# Shaping a minibinder against a DUF86 protein

A methionine on one of the target's helices stood out in this site, because the binder's second and third helices both closed against its flexible side chain. The target was a DUF86 domain-containing protein from the Bacteroidota/Chlorobiota group, and the binder was a 67-residue miniprotein. All structures and effects on binding were computed, reflecting a model's judgment of the interface rather than any measurement.

Target sequence: MSYNPPEILDQIETEIKVLLEIKKRVSRKQFFKDEFLKRTATRSFEIIGEATKKLPKEFRETHSEIEWKRMAGMRDILIHNYLEVDYELLWTVMEEEIPL

Starting binder: SRREAAKKWAKKKGKAFNDLSDDEFDAFLRRLARSADDDSEEGRNDKEKPLEFFLAQAAYLIVLVRQ

Backbone model:
């Protein structure tokens, strides 16, 4: 429906920054004790995945540096099968230094 | 630069998949879908790399288009 890449990109960037803020502000122990943080991290990944699906073909074709086909395959598997219940996985990935 | 750092990180997180053909990659995804409840160390390792790859691609995209 939407062909508005700037708004979609805003959503993606915002949610990546949420993950960075969680990693910056809390320890592993605090993350696992706080249901709001766990749900927030899960939702941010879901939003990133959903938003990347919305990017139109024309936009994707002009940004071939991104591995769109493999990214899409992984997004579909991970978001639809794994994210609500594996907080250890989420924390492990958030520990990485995301270059933003 | 942030672009170079993001590119390097994305390449690092994609390295595990570089030698896979498209058919091998699709087979990996089907195996991953079947192992959704596998909480073993091997099962978690199988999920970690694809999630890291996904996030790295998303971050690289943002750096490429928002810088």
């Amino acid at each position: 429906m939407s062909y508005n890449p700037p708004e979609i990109l805003d959503q993606i960037e915002t949610e990546i920054k949420v993950l960075l803020e969680i990693k910056k502000r809390v320890s592993r122990k605090q993350f696992f004790k706080d249901e709001f943080l766990k749900r927030t991290a899960t939702r941010s990944f879901e939003i990133i995945g959903e938003a990347t699906k919305k990017l139109p073909k024309e936009f994707r074709e002009t940004h071939s540096e991104i591995e769109w086909k493999r990214m899409a395959g992984m997004r579909d598997i991970l978001i639809h099968n794994y994210l609500e219940v594996d907080y250890e996985l989420l924390w492990t990935v958030m520990e990485e230094e995301i270059p933003l | 630069s942030r672009r170079e750092a993001a590119k390097k990180w994305a390449k690092k997180k994609g390295k595990a998949f570089n030698d896979l053909s498209d058919d091998e990659f699709d087979a990996f995804l089907r195996r991953l879908a079947r192992s959704a409840d596998d909480d073993s160390e091997e099962g978690r390792n199988d999920k970690e790399k694809p999630l890291e790859f996904f996030l790295a691609q998303a971050a690289y995209l943002i750096v490429l288009v928002r810088q």

Each mutant was built from the current lead, the best binder up to that point, and compared with it.

## Around the target's Arg70 and Met71

With Gln57→Leu, the starting design was predicted to be outperformed. On binder helix 3, glutamine had hydrogen-bonded to the backbone of target Glu67 and touched that residue and Met71. Leucine kept only the Met71 contact, suggesting that a nonpolar fit there was worth more than the hydrogen bond. This mutant became the current lead.

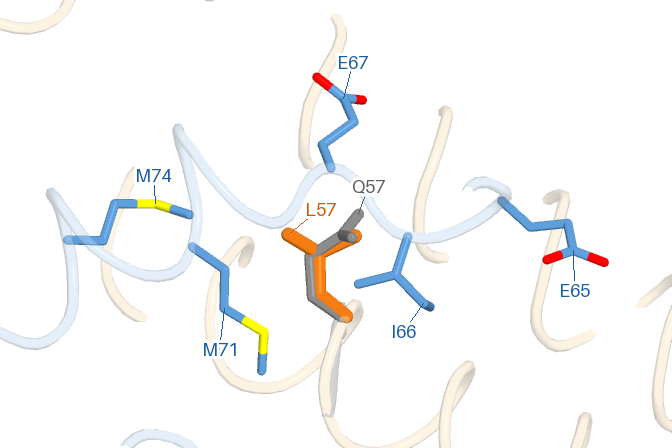
Gln57→Leu near target Glu67 and Met71, with the old side chain gray, the new one orange and target residues blue. Dashes in these pictures mark polar contacts in a single prediction; the text counts only contacts that most of the models share.

When Ser21→Gly was made, predicted binding stayed put. Both residues in this binder loop merely grazed target Arg70, so there was little to lose. Serine was retained.

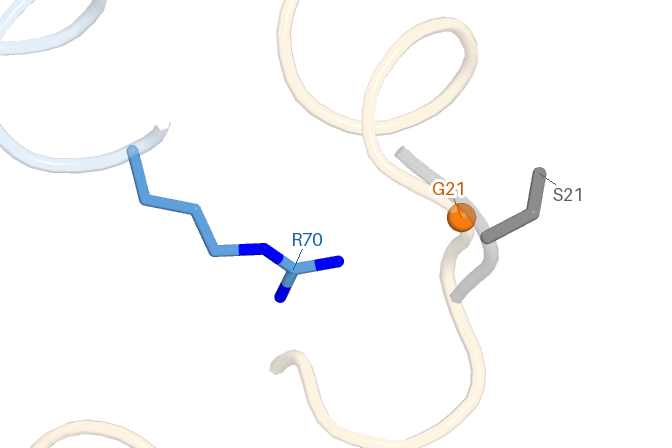
Ser21→Gly beside target Arg70.

## The edges of the site

For Trp9→Phe/Pro50→Ala/Phe53→Tyr/Val65→Ala, the model expected binding to rise. Phe9, on helix 1, kept tryptophan's contact with target Pro99 and traded Glu96 for Glu95 and Ile98. Ala50 and Tyr53 stayed against target Met74, while Ala65 kept target Leu9 but lost His63. No mutation could be credited separately, and all four entered the current lead.

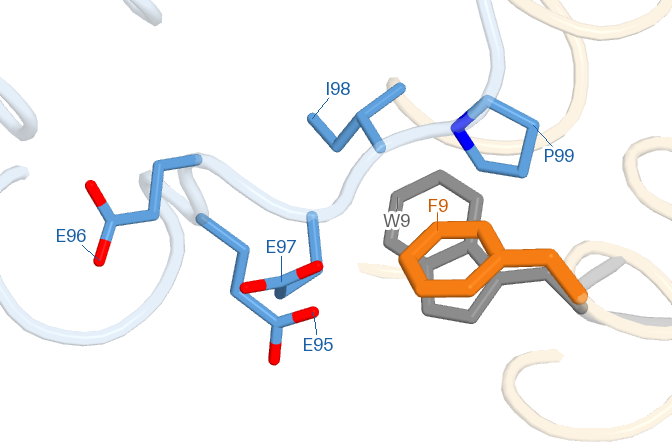
Trp9→Phe beside the target's Glu95 to Pro99 stretch.

The Leu32→Lys mutant was assessed as a weaker binder than the current lead. On helix 2, leucine had rested against target Ile77 and Leu78, with a backbone hydrogen bond to Tyr82. Lysine made no lasting contact, probably because its charged tip suited this greasy patch poorly. Leucine stayed.

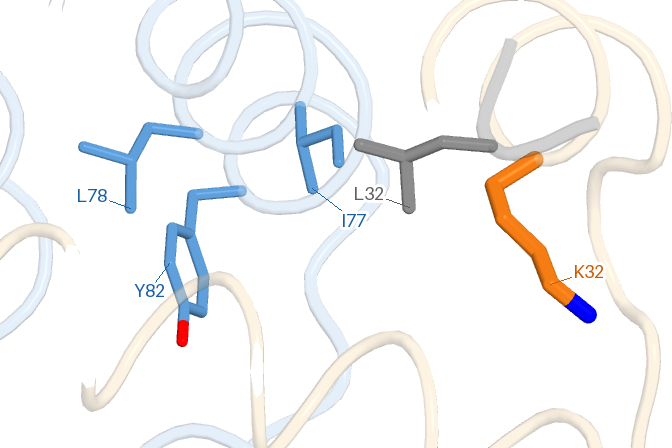
Leu32→Lys near target Ile77, Leu78 and Tyr82.

Following Phe9→Gly/Phe25→Tyr/Leu55→Phe/Tyr60→Trp, the target was predicted to be bound far worse. Glycine lost the ring's contacts with target Glu95, Ile98 and Pro99. Tyr25 added a hydrogen bond to the target Arg70 backbone, Phe55 exchanged target Ile98 for Ile16, Leu19 and Val93, and Trp60 exchanged Glu65 for Pro99. Either the missing ring or the extra bulk could have been responsible, and the set was dropped.

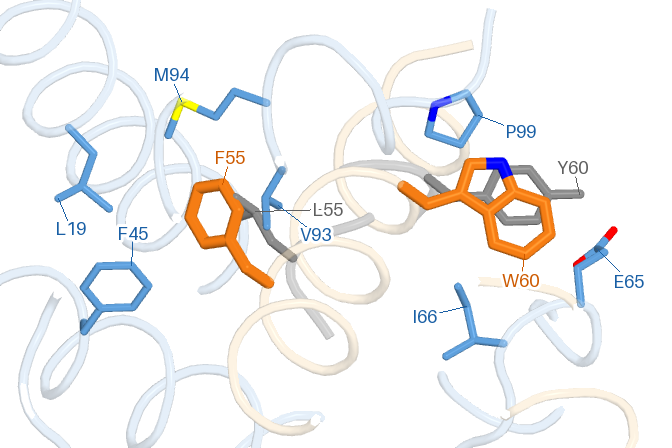
Leu55→Phe and Tyr60→Trp among target Leu19, Phe45, Glu65, Ile66, Val93 and Pro99.

The next mutation, Ala36→Trp, left the computed hold neither tighter nor looser. On helix 2, alanine had touched target Tyr82 and hydrogen-bonded to it through the backbone. Tryptophan lay against target Asn81 and Val85 instead, apparently an even trade, and was not adopted.

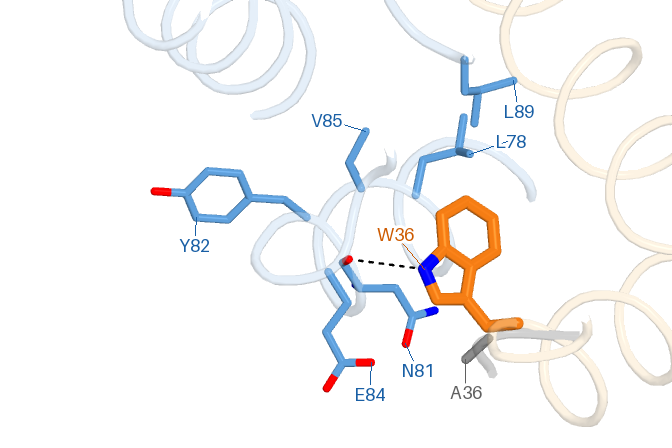
Ala36→Trp near target Asn81, Tyr82 and Val85.

With Phe9→Tyr, the current lead was predicted to be matched. Tyrosine lost target Glu95 but still covered Ile98 and Pro99, suggesting that the ring mattered and the hydroxyl added little. Phenylalanine remained.

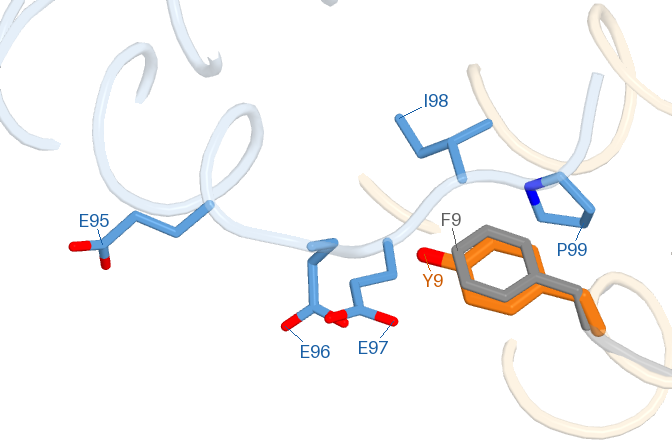
Phe9→Tyr beside target Glu95, Ile98 and Pro99.

When Phe9→Tyr/Leu32→Trp/Arg44→Glu/Leu64→Ile was made, predicted binding went down. Tyr9, neutral on its own, now hydrogen-bonded to target Glu95. Trp32 reached target Met74 but lost the backbone bond to Tyr82, and Ile64 added target His63. On helix 3, Glu44 replaced a salt bridge to target Asp86 with a like-charge pairing, a plausible but unisolated cost. The mutant was set aside.

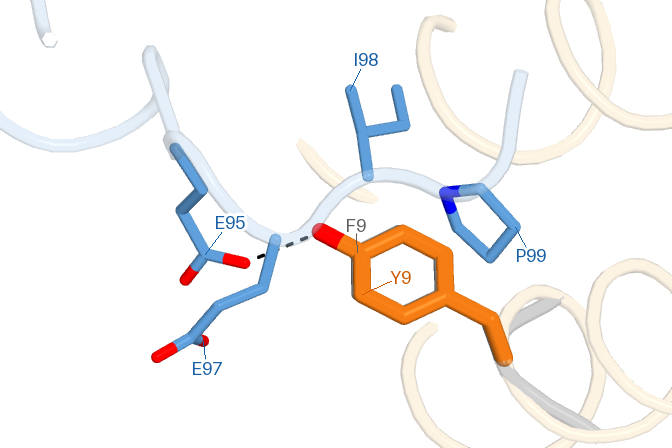
Phe9→Tyr with target Glu95, Glu97, Ile98 and Pro99.

## The target's Tyr82 loop and central helices

For Asp22→Asn/Ala36→Leu/Lys47→Arg/Ala58→Val, the model expected binding to rise. Asn22 held target Arg70 by a hydrogen bond in place of a salt bridge. Leu36 gave up the backbone bond to target Tyr82 but touched both that ring and Ile77. Where lysine had lain against target Tyr82 and Leu89, Arg47 contacted Leu78, hydrogen-bonded to Tyr82 and formed a salt bridge with Asp86.

Val58 settled against target Ile48 and Met71, which alanine had scarcely reached. Fuller packing and the new charge pair may both have helped, and the four mutations passed together into the current lead.

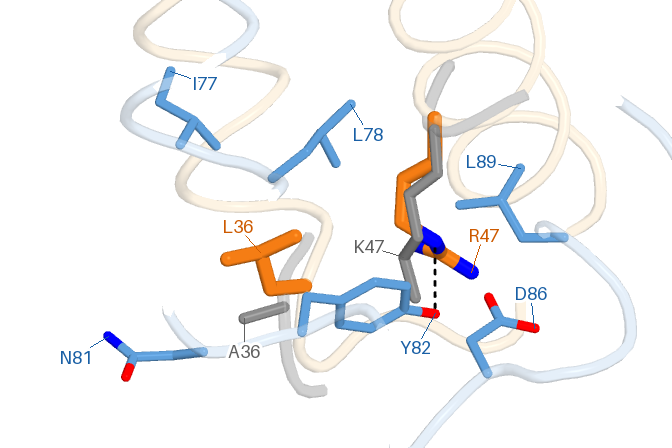
Lys47→Arg and Ala36→Leu around target Ile77, Leu78, Tyr82 and Asp86.

The Ala6→Ser/Phe25→Asn/Leu57→Ala/Tyr60→Leu mutant was computed to bind far more weakly than the current lead. Ser6 lost a faint contact with target Pro99. On helix 2, Asn25 hydrogen-bonded to target Arg70 but no longer lay across it and Met74. Ala57 only brushed target Met71, and Leu60 kept Ile66 without Glu65. The combined loss of packing was a likely cause, and nothing was carried forward.

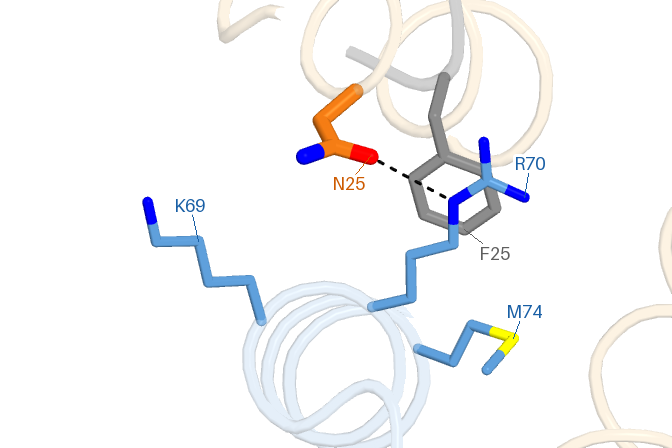
Phe25→Asn near target Lys69, Arg70 and Met74.

## Around the target's Leu9, Glu13 and Ile66

Following Arg2→Trp/Phe9→Leu/Phe25→Met/Leu61→Tyr, the target was expected to be bound far worse. Trp2 stayed peripheral and Met25 kept the old partners, but binder Leu9 lost target Ile98 and Pro99. Leu61, on helix 3, had nestled among target Leu9, Phe59, His63, Ile66 and Trp68. Tyrosine lost His63, reached Leu55 and hydrogen-bonded to Asn4, perhaps straining that pocket. Binder Lys13 also lost its salt bridge to target Glu96. The current lead stood.

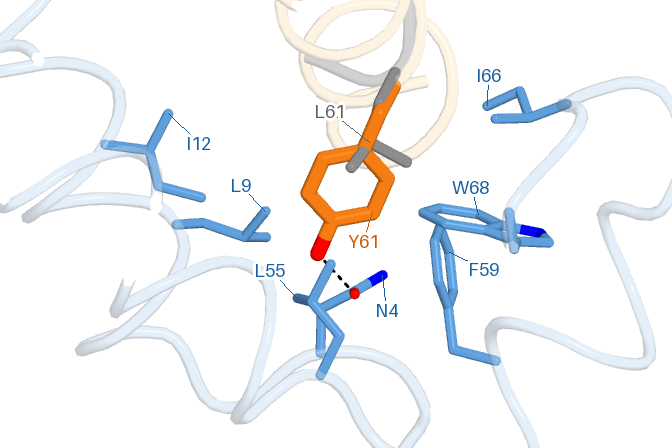
Leu61→Tyr among target Asn4, Leu9, Leu55, Phe59, Ile66 and Trp68.

The next set, Arg2→Trp/Phe25→Tyr/Tyr60→Glu/Ala65→Leu, made the predicted hold far looser. Trp2 now engaged target Glu13, Ile16 and Lys17, Tyr25 again bonded to the Arg70 backbone, and Leu65 pressed on Phe59 and His63. However, Glu60 lost target Ile66 and only skimmed the like-charged Glu65, and binder Lys13 again lost its bridge. Those losses may have outweighed the gains, and the mutant was discarded.

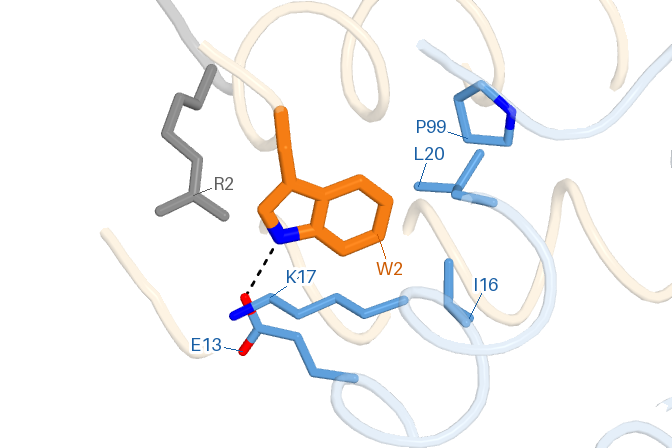
Arg2→Trp near target Glu13, Ile16 and Lys17, with the old binder laid onto the new pose.

With Ala50→Met/Glu52→Ala/Leu57→Arg/Ile62→His, the current lead was predicted to remain much the better binder. The mutant could not be placed reliably, so its contacts offered no explanation. Previously, Ala50 had touched target Met74, Glu52 had touched Val93 and Glu96, and Leu57 and Ile62 had covered Met71 and the patch around Leu9 and Ile12. Polar groups at those last two positions may have been costly. None of the mutations was kept.

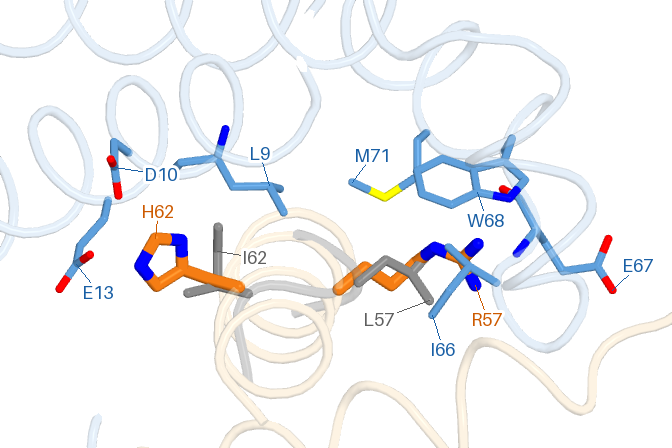
Ile62→His and Leu57→Arg with target Leu9, Glu13, Glu67 and Met71.

## The target surface along binder helix 3

When Phe25→Met/Ala33→Ser/Arg47→Leu/Phe54→Met was made, predicted binding went down sharply. Met25 preserved its contacts, and Ser33 traded target Ile77 for a backbone bond to Tyr82. Leu47 touched target Leu89 but surrendered the bonds to Tyr82 and Asp86, although binder Arg44 took over the salt bridge. Phe54 had spanned target Ile48, Met71, Arg75 and Ile79, whereas methionine retained only Arg75, probably underfilling the space. The set was rejected.

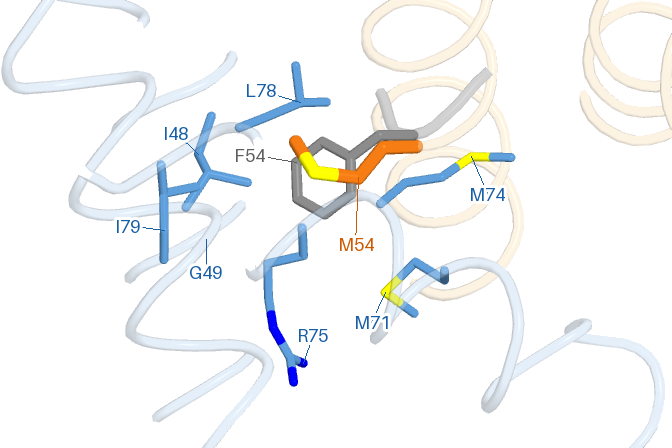
Phe54→Met among target Ile48, Met71, Arg75 and Ile79.

For Leu32→His/Arg47→Asn/Glu48→Gln/Leu61→Trp, the model expected binding to fall steeply. No trustworthy arrangement emerged, leaving the cause open. The mutations removed a leucine from target Ile77 and Leu78, the arginine paired with Asp86 and a glutamate touching Thr92, and introduced a bulky ring where Leu61 had met target Trp68. The current lead was unchanged.

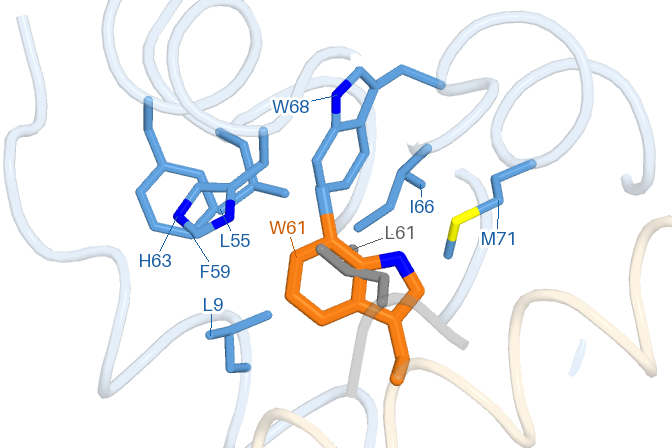
Leu61→Trp with target Leu9, Phe59, His63, Ile66 and Trp68.

The Arg2→Phe/Ala5→Leu/Leu57→Ile/Tyr60→Pro mutant was assessed as far weaker in predicted binding. Phe2 and Leu5 leaned on target Leu100, and Ile57 kept Met71. Pro60 lost target Glu65 and hardly reached Ile66, and proline, lacking a backbone NH, may also have disturbed helix 3. Binder Lys13 switched from target Glu96 to Glu97. These mutations were not retained.

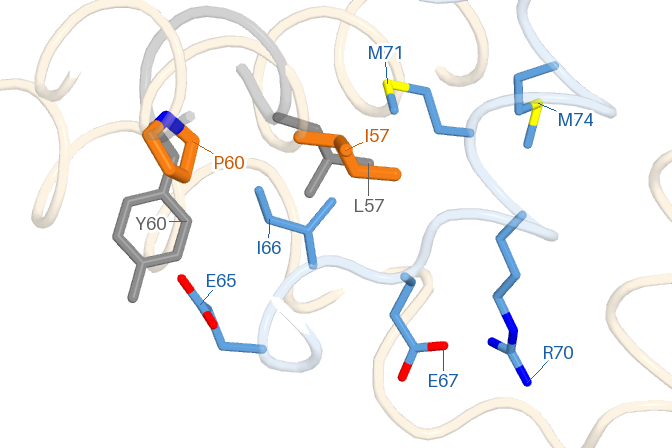
Leu57→Ile and Tyr60→Pro near target Glu65, Ile66 and Met71.

## The whole interface

The best design carried Trp9→Phe/Asp22→Asn/Ala36→Leu/Lys47→Arg/Pro50→Ala/Phe53→Tyr/Gln57→Leu/Ala58→Val/Val65→Ala. It was predicted to bind far better than the starting design, with a confidently modelled interface.

Final binder: SRREAAKKFAKKKGKAFNDLSNDEFDAFLRRLARSLDDDSEEGRNDREKALEYFLALVAYLIVLARQ

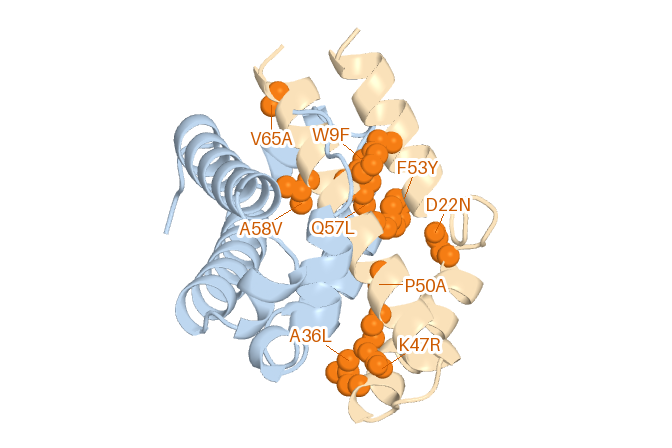
The final complex, with the target pale blue, the binder pale orange and side chains that differ from the start as orange spheres.

The predictions favored a nonpolar face on binder helix 3: Leu51 and Leu55 at target Phe45, Phe54 and Val58 at Ile48 and Met71, and Leu61 and Ile62 around target Leu9. The clearest evidence, from single mutations, supported leucine at position 57 against target Met71 and at position 32 against Ile77 and Leu78.

Evidence from combined mutations pointed less firmly to rings at binder position 9, over target Ile98 and Pro99, at position 25, over Arg70 and Met74, and at position 60, over Ile66. At the rim, the favored design paired binder Lys13, Arg47 and Arg66 with target Glu96, Asp86 and Asp10/Glu13, respectively.

The predictions argued against lysine at binder position 32 and, more tentatively, against acids facing target acids, large rings at position 61, proline at position 60 and smaller replacements for the interface aromatics. Added contacts at the periphery never rescued a mutant that also disturbed these positions.